The binder covers a patch of the quinol monooxygenase YgiN, from Pseudomonadota, where helices lie beside a strand. The helices offer small and aromatic side chains to pack against, while the strand presents valines, charged side chains and backbone groups available for hydrogen bonds.

Target sequence: MTTLHIVAVLYAKAGHEARLRTRLAELVEPSRQEHGNLRYELLLDDADPRRFVFVEMWENAQSHARHHNEGPHILAFQARDWDAVEKVDVYRLTQIA

Starting binder, a nanobody (VHH): EVQLVESGGGLVQPGGSLRLSCAASGFSFRFFAMYWVRQAPGKGLEWVSEINHRGDTKKYPQSVRGRFTISRDNAKNTLYLQMNSLRPEDTAVYYCAKGFAGISGVENLELLGVRGQGTLVTVSS

Predicted starting complex, target first:
Amino acid sequence: MTTLHIVAVLYAKAGHEARLRTRLAELVEPSRQEHGNLRYELLLDDADPRRFVFVEMWENAQSHARHHNEGPHILAFQARDWDAVEKVDVYRLTQIA
Amino acid sequence: EVQLVESGGGLVQPGGSLRLSCAASGFSFRFFAMYWVRQAPGKGLEWVSEINHRGDTKKYPQSVRGRFTISRDNAKNTLYLQMNSLRPEDTAVYYCAKGFAGISGVENLELLGVRGQGTLVTVSS
Repeated sequence: MTTLHIVAVLYAKAGHEARLRTRLAELVEPSRQEHGNLRYELLLDDADPRRFVFVEMWENAQSHARHHNEGPHILAFQARDWDAVEKVDVYRLTQIA
Repeated sequence: EVQLVESGGGLVQPGGSLRLSCAASGFSFRFFAMYWVRQAPGKGLEWVSEINHRGDTKKYPQSVRGRFTISRDNAKNTLYLQMNSLRPEDTAVYYCAKGFAGISGVENLELLGVRGQGTLVTVSS
């Protein structure tokens, strides 16, 4: 089984930093409780208050896909809060050291 | 409600060209990787193309590389597939599929939760 490592970088629209921070933080504990989640942390870039970073680990691609396709908290975010996001980049990563 | 509606299929001779479109609604299209997949008669789903959310990274299997071009217009919520130099083995129902926000490279096409109804492409003389 290959553990899936994820780094997700979200960038708030100007003026939406506080709202996005709150909404992203609300995703953390429900995501940690999902079957197959091994790590789910939200970090803020010290140099840029608009840049938020999730560091995630999942048992496999299926558990990560279920999180995005079916996770009620993720679906709620998708319905309401993307308008606070300027851009997003997500990296699927392999541990090499 | 997420909706994906494919169009542009039809009958074309070998060597011909078609352009498929996929109209997307019900989600913030510009943040999601998108896919074209196809299903030939009696076969399983085959991945045909992938484009990241910004449209700047595009991937193709060897079977279509150099002949097919994926593109997207995020202002119009539309995904495209330009198919050139078509061959009889390209005959299939073509579907667009919604990927995940901000990421591409899904390991298993069955993990994509939503695809449209499809558009039939027939390549025959």

Numbering is sequential along each chain and follows no antibody convention. All structures and outcomes are computed rather than measured, with each change's effect inferred from how a model rates the predicted interface.

Of the nanobody's three binding loops, CDR1 lies against target Trp82, CDR2 meets target Asp89, and CDR3 spans helices and strand. Each round changes the best binder so far, called the parent.

## Round 1

What happens with R54L in CDR2 and A101S in CDR3?

Prediction: The variant is predicted to bind much more weakly, so the parent stays. Binder Arg54 forms a salt bridge with target Asp89, and binder Ala101 rests against target Trp82. Leucine cannot pair with a carboxylate, and serine adds polarity beside an aromatic ring. Either could be responsible, but the variant has no reliable pose to inspect.

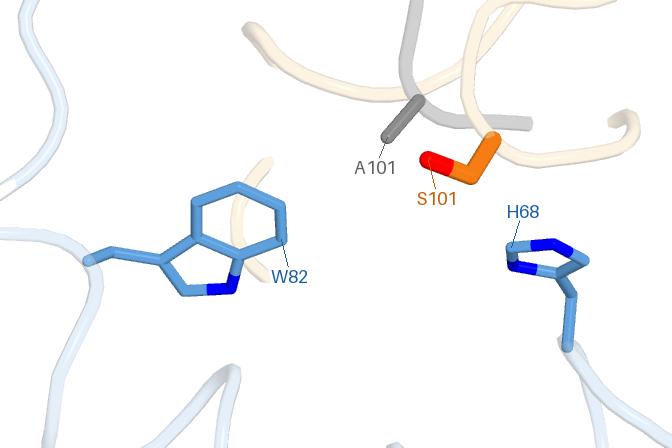
A101S beside target His68 and Trp82, with the old side chain gray, the new one orange and target residues blue. In every panel, a dashed line is a polar contact in that particular model; the discussion ignores those that don't recur across predictions.

## Round 2

How do S28A in CDR1 and I103L in CDR3 fare?

Prediction: Predicted affinity is higher, and both changes carry forward. Binder Ala28 touches target Trp82 as serine did. Binder Leu103 keeps isoleucine's contact with target Val90 but leaves Arg92, while binder Arg30 loses a hydrogen bond to the backbone of target Val85. Alanine may suit the tryptophan better, though the contacts do not explain the gain.

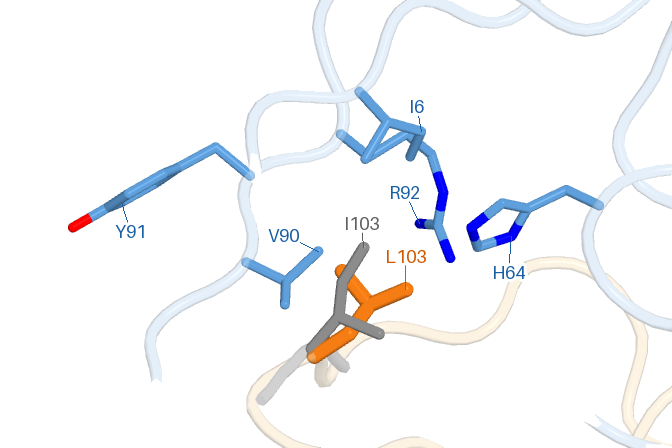
I103L with target Ile6, His64, Val90, Tyr91 and Arg92.

## Round 3

What follows from A101V and L103I, both in CDR3?

Prediction: The pair is predicted to be harmless but no improvement, and is not kept. Binder Val101 reaches target His68 and Val88 as well as Trp82. Binder position 103 shifts from target Val90 to Arg92, and binder Gly102 loses its backbone hydrogen bond with target Val90. The gains and losses may cancel.

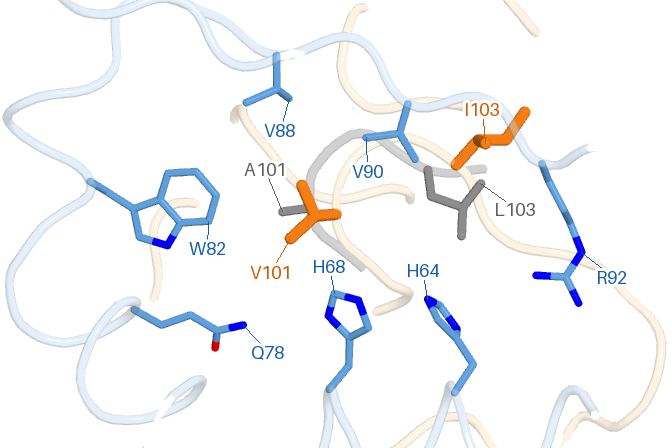
A101V and L103I with target His68, Trp82, Val88, Val90 and Arg92.

## Round 4

How does the design respond to F31Y in CDR1 and H53Q in CDR2?

Prediction: Predicted affinity is far lower, and both are dropped. In the parent, Phe31 nestles among target Trp82, Val85, Glu86 and Val88, and binder His53 hydrogen-bonds to the backbone of target Val88. The variant cannot be placed confidently. An added hydroxyl may fit poorly, or flexible glutamine may fail to reproduce histidine's geometry.

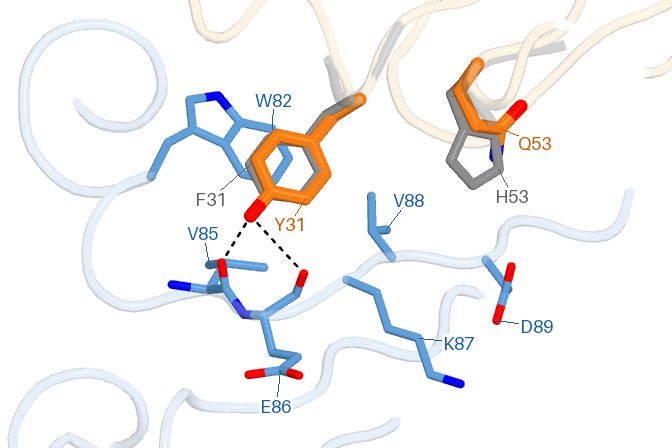
F31Y and H53Q with target Trp82 and Val85 through Asp89.

## Round 5

What do F31L in CDR1 and L111R in CDR3 do?

Prediction: Together they are predicted to be very harmful, so the parent stands. The first removes an aromatic ring from beside target Trp82. The second puts a long, charged side chain where binder Leu111 lies against target Ala61, Gln62 and Ala65. Either could spoil nonpolar packing, although no dependable pose emerges.

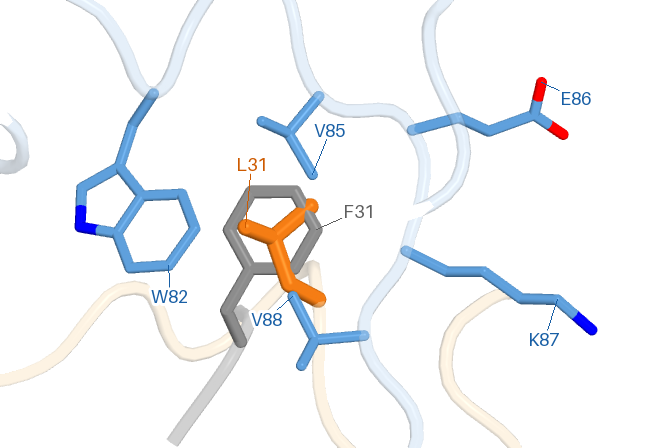
F31L with target Trp82 and Val85 through Val88.

## Round 6

What is the effect of G105Y in CDR3?

Prediction: This design is predicted to bind more weakly and is set aside. Binder Gly105 hydrogen-bonds through its backbone to target Arg92. Tyrosine instead packs against target Arg92 and His64 and hydrogen-bonds to the histidine, while binder Phe100 gains contact with target Asn69. The added contacts do not pay off, perhaps because the loop needs glycine's flexibility.

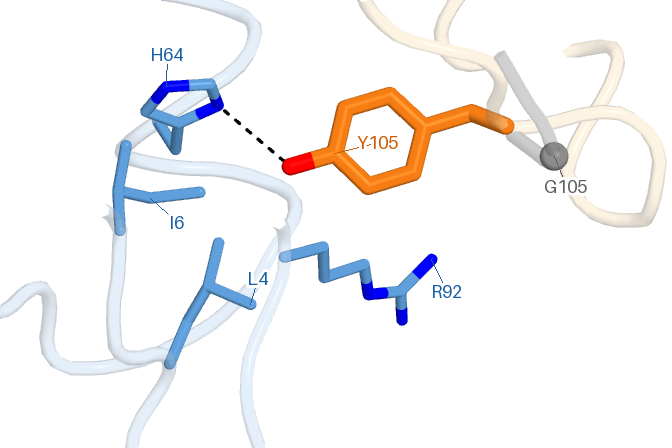
G105Y with target Leu4, Ile6, His64 and Arg92.

## Round 7

How does G102A in CDR3 compare with the parent?

Prediction: Predicted affinity is lower, so glycine stays. Binder Gly102 pairs backbone to backbone with target Val90. Alanine touches target Val88, Asp89 and Val90 but loses that hydrogen bond, suggesting that even a methyl group hinders the loop's approach to the strand.

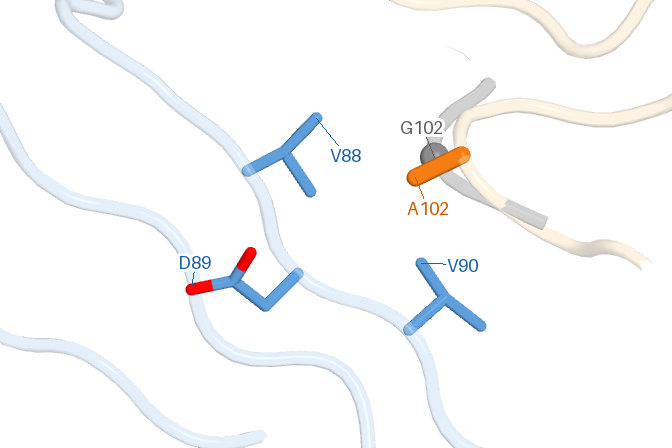
G102A with target Val88, Asp89 and Val90.

## Round 8

What results from F32Q in CDR1 with G102L in CDR3?

Prediction: The variant is predicted to bind far more weakly and is discarded. In the parent, Phe32 leans on target Trp82, and binder Gly102 bonds to the strand. Glutamine sacrifices aromatic packing and leucine may crowd the interface, but with no trustworthy pose, both explanations are tentative.

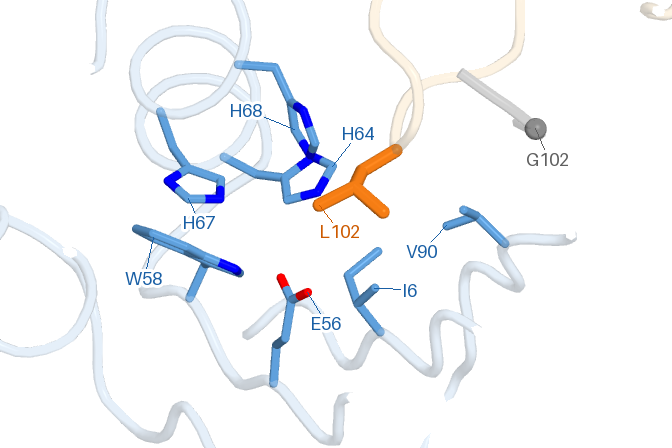
G102L, laid onto the parent's pose, with target Trp58, His64, His68 and Val90.

## Round 9

What about G102S alone, in CDR3?

Prediction: This change is predicted to be very harmful and is not adopted. No convincing pose shows what becomes of the backbone bond to target Val90. Since alanine and serine each do worse than glycine, the position probably needs either minimal bulk or a backbone shape that glycine adopts most easily.

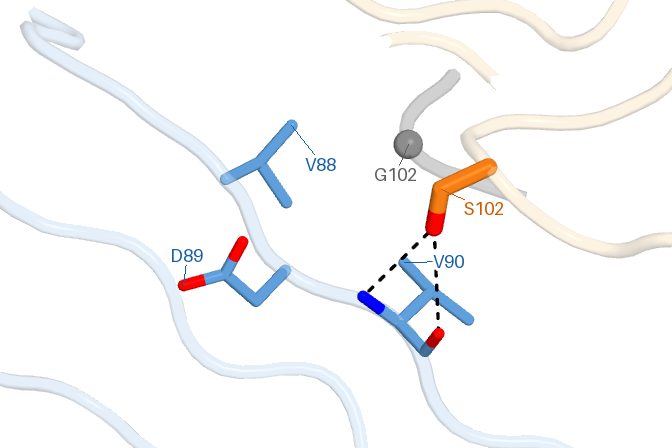
G102S with target Val88, Asp89 and Val90.

## Round 10

How do E107Y and N108D in CDR3 affect the design?

Prediction: It is predicted to bind more tightly and becomes the parent. Binder Glu107 only grazes target Arg92, and its replacement makes no lasting contact. Binder Asp108 brushes target Gln62, whereas asparagine had no steady partner. Nearby, binder Val106 settles against target Arg92 as binder Gly105 loses its hydrogen bond to that residue. The benefit may come indirectly through loop shape, and neither change can be credited alone.

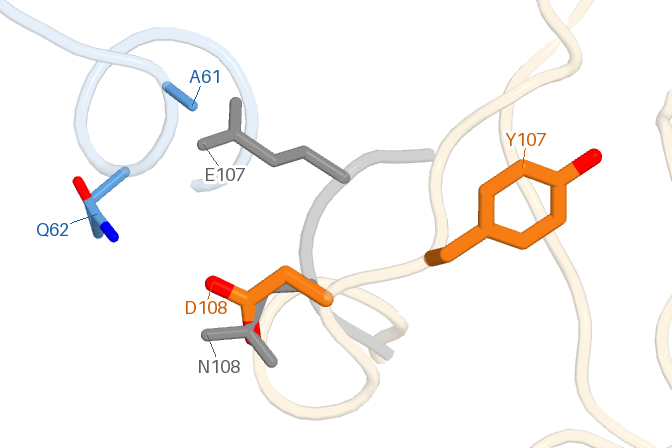
E107Y and N108D with target Ala61 and Gln62.

## Round 11

What happens when CDR3 takes F100G and L103I?

Prediction: Predicted affinity is much lower, and the parent remains. Binder Phe100 covers target Ala65 and His68, while glycine scarcely reaches the histidine. Binder Ile103 keeps leucine's current contacts with target Val90 and Arg92 and adds His64 and His68. Losing the ring is the likelier cause, since isoleucine was tolerated earlier, but this round does not isolate it.

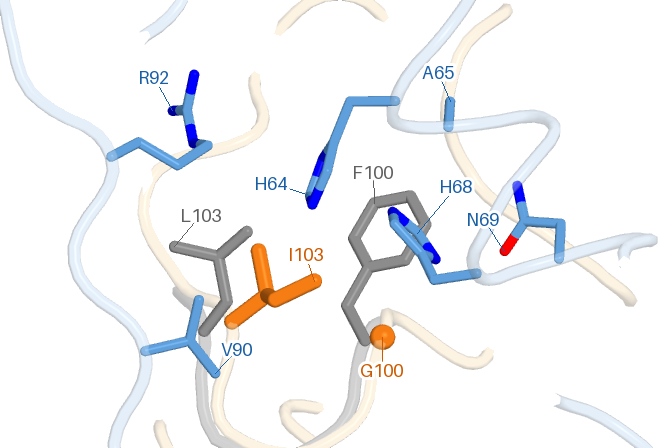
F100G and L103I with target His64, Ala65, His68, Val90 and Arg92.

## Round 12

What comes of H53F in CDR2 and G113N in CDR3?

Prediction: The combination is predicted to be very harmful and is left behind. Binder His53 hydrogen-bonds to target Asp89 and the Val88 backbone, but phenylalanine lacks polar ring atoms and hardly meets either. Binder Gly113 skims target Asn69; asparagine hydrogen-bonds to it, while binder Leu111 loses its own backbone bond there. The new bond apparently fails to offset the losses.

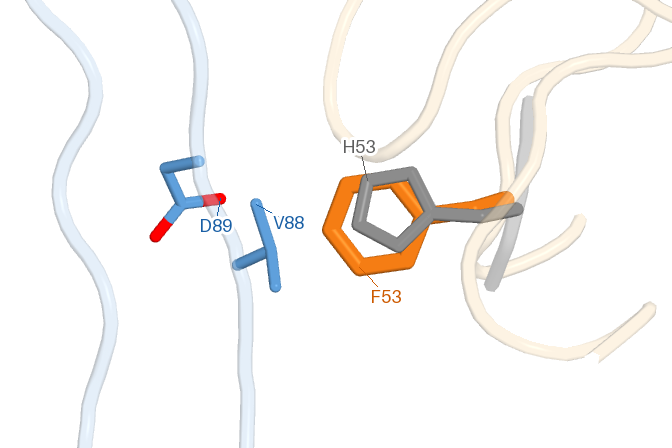
H53F with target Val88 and Asp89.

## Round 13

How does G105Y in CDR3 fare now that the parent carries Tyr107 and Asp108?

Prediction: The variant is predicted to bind much more weakly, so glycine is retained. Tyrosine presses against target Arg92, which glycine only brushes. However, binder His53 loses its hydrogen bonds to target Val88 and Asp89, and binder Gly102 loses its bond with target Val90. Bulk here may displace the binder along the strand.

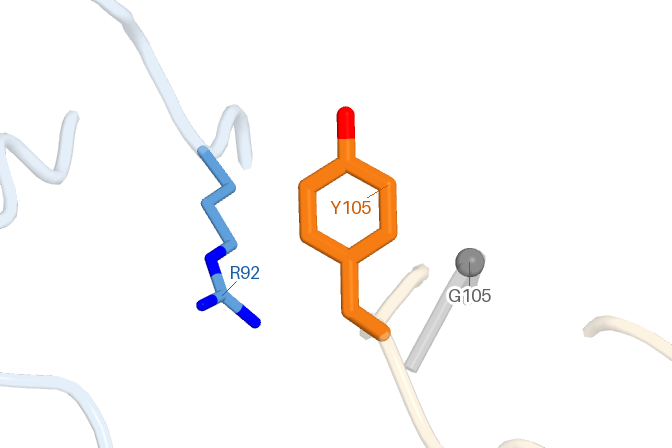
G105Y with target Arg92.

## Round 14

What do F32E in CDR1 and G102I in CDR3 bring?

Prediction: Predicted affinity is far lower, and neither is kept. A charge replaces the binder ring beside target Trp82, and a branched side chain replaces the glycine paired with target Val90. The pose is uncertain, but the outcome fits the other replacements of binder Gly102.

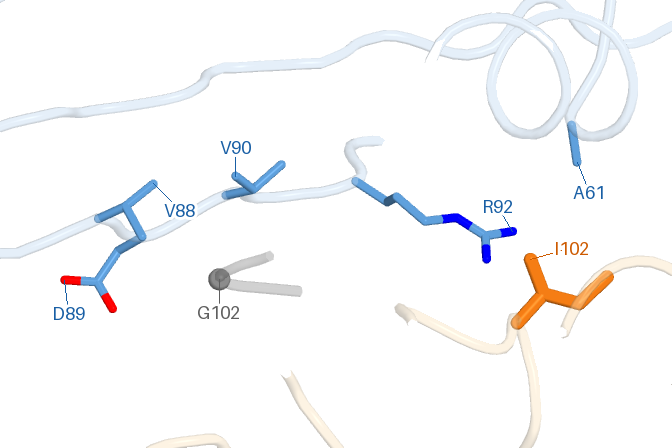
G102I, laid onto the parent's pose, with target Ala61, Val88, Asp89, Val90 and Arg92.

## Round 15

What is the effect of R54Y in CDR2?

Prediction: The change is predicted to be helpful and joins the parent. Binder Arg54's salt bridge with target Asp89 gives way to a tyrosine that both hydrogen-bonds to the aspartate and packs against it. A stiffer side chain may serve this partner better than flexible arginine, even without a charge.

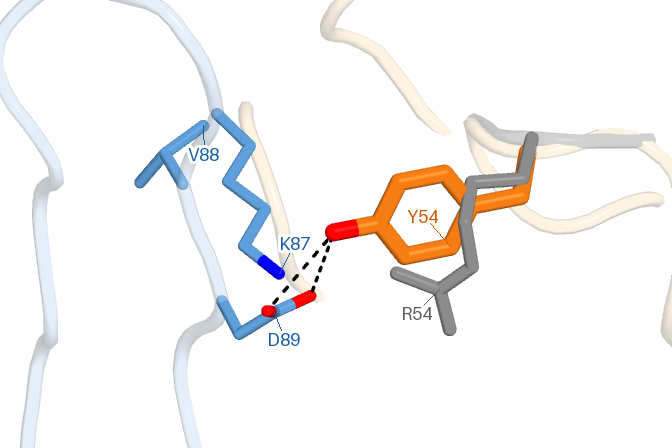
R54Y with target Lys87, Val88 and Asp89.

## Round 16

How does F31V in CDR1 turn out?

Prediction: The design is predicted to bind more weakly, so phenylalanine stays. Binder Val31 still touches target Trp82 and Val88 but no longer reaches Val85 or Lys87, and binder Phe32 loses contact with the tryptophan. Binder Arg30 gains hydrogen bonds to the backbones of target Trp82 and Val85, which seemingly cannot replace the ring's broad coverage.

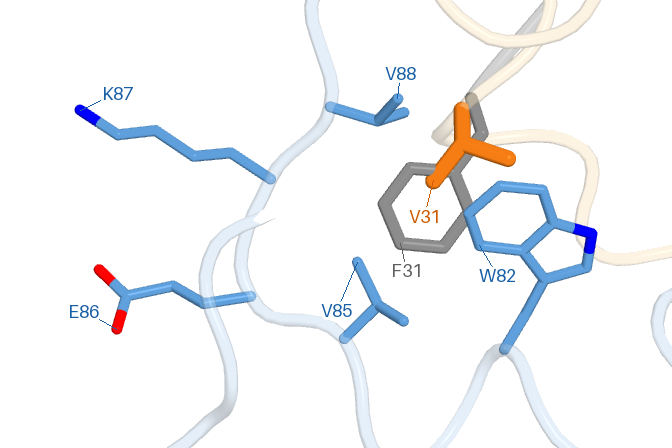
F31V with target Trp82 and Val85 through Val88.

## Round 17

What follows from Y54F in CDR2 and V106L in CDR3?

Prediction: Predicted affinity is much lower, leaving the parent in place. Without its hydroxyl, binder residue 54 loses steady contact with the target, and binder His53 also loses its bond to target Asp89. Binder Leu106 only skims target Arg92, where valine packed. The hydroxyl may organize the contacts around the aspartate, although the leucine could share the blame.

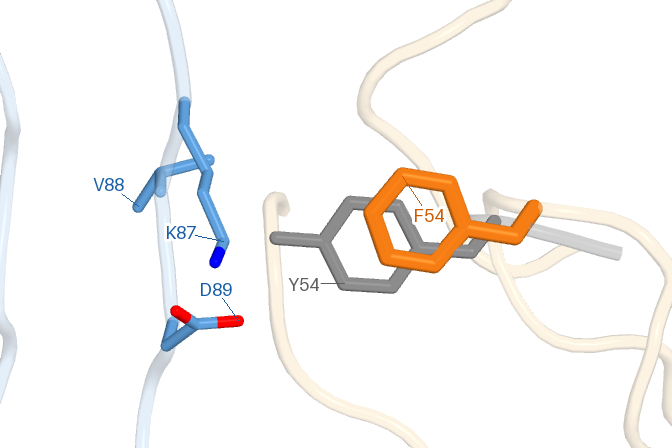
Y54F with target Lys87, Val88 and Asp89.

## What this target wants

The best design comes from round 15 and carries S28A, R54Y, I103L, E107Y and N108D. It is predicted to bind much more tightly than the start, with a confidently modelled interface.

Final sequence: EVQLVESGGGLVQPGGSLRLSCAASGFAFRFFAMYWVRQAPGKGLEWVSEINHYGDTKKYPQSVRGRFTISRDNAKNTLYLQMNSLRPEDTAVYYCAKGFAGLSGVYDLELLGVRGQGTLVTVSS

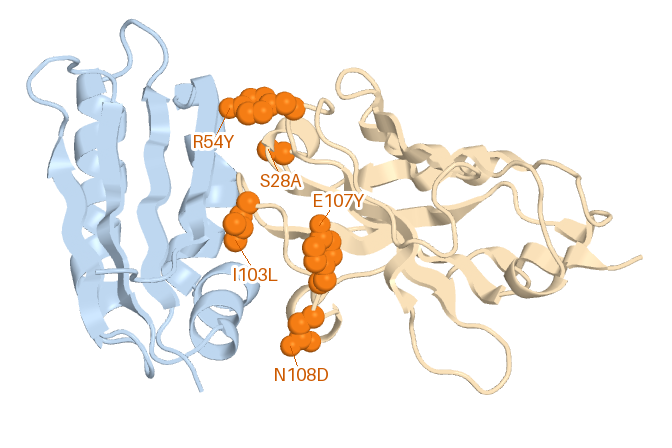
The whole final complex, with the target pale blue, the binder pale orange and side chains that differ from the start as orange spheres.

Along the target's strand, the predictions favor hydrogen-bonding rings, binder His53 and Tyr54, facing target Asp89, and glycine at binder position 102 opposite target Val90. Around target Trp82 they favor phenylalanine at binder position 31, accompanied in the best design by Phe32, Ala28 and Ala101. Nonpolar binder Phe100 and Leu111 cover the helix around target Ala65, and binder Leu103 and Val106 meet target Arg92, though these positions were only changed in pairs.

The predictions argue against replacing binder Gly102, putting tyrosine at 105 or shrinking Phe31. Less directly, they disfavor removing the hydrogen-bonding groups at binder positions 53 and 54, or the nonpolar bulk at 32, 100 and 111. Added contacts alone do not ensure higher predicted affinity, especially when they disturb the fit along the strand.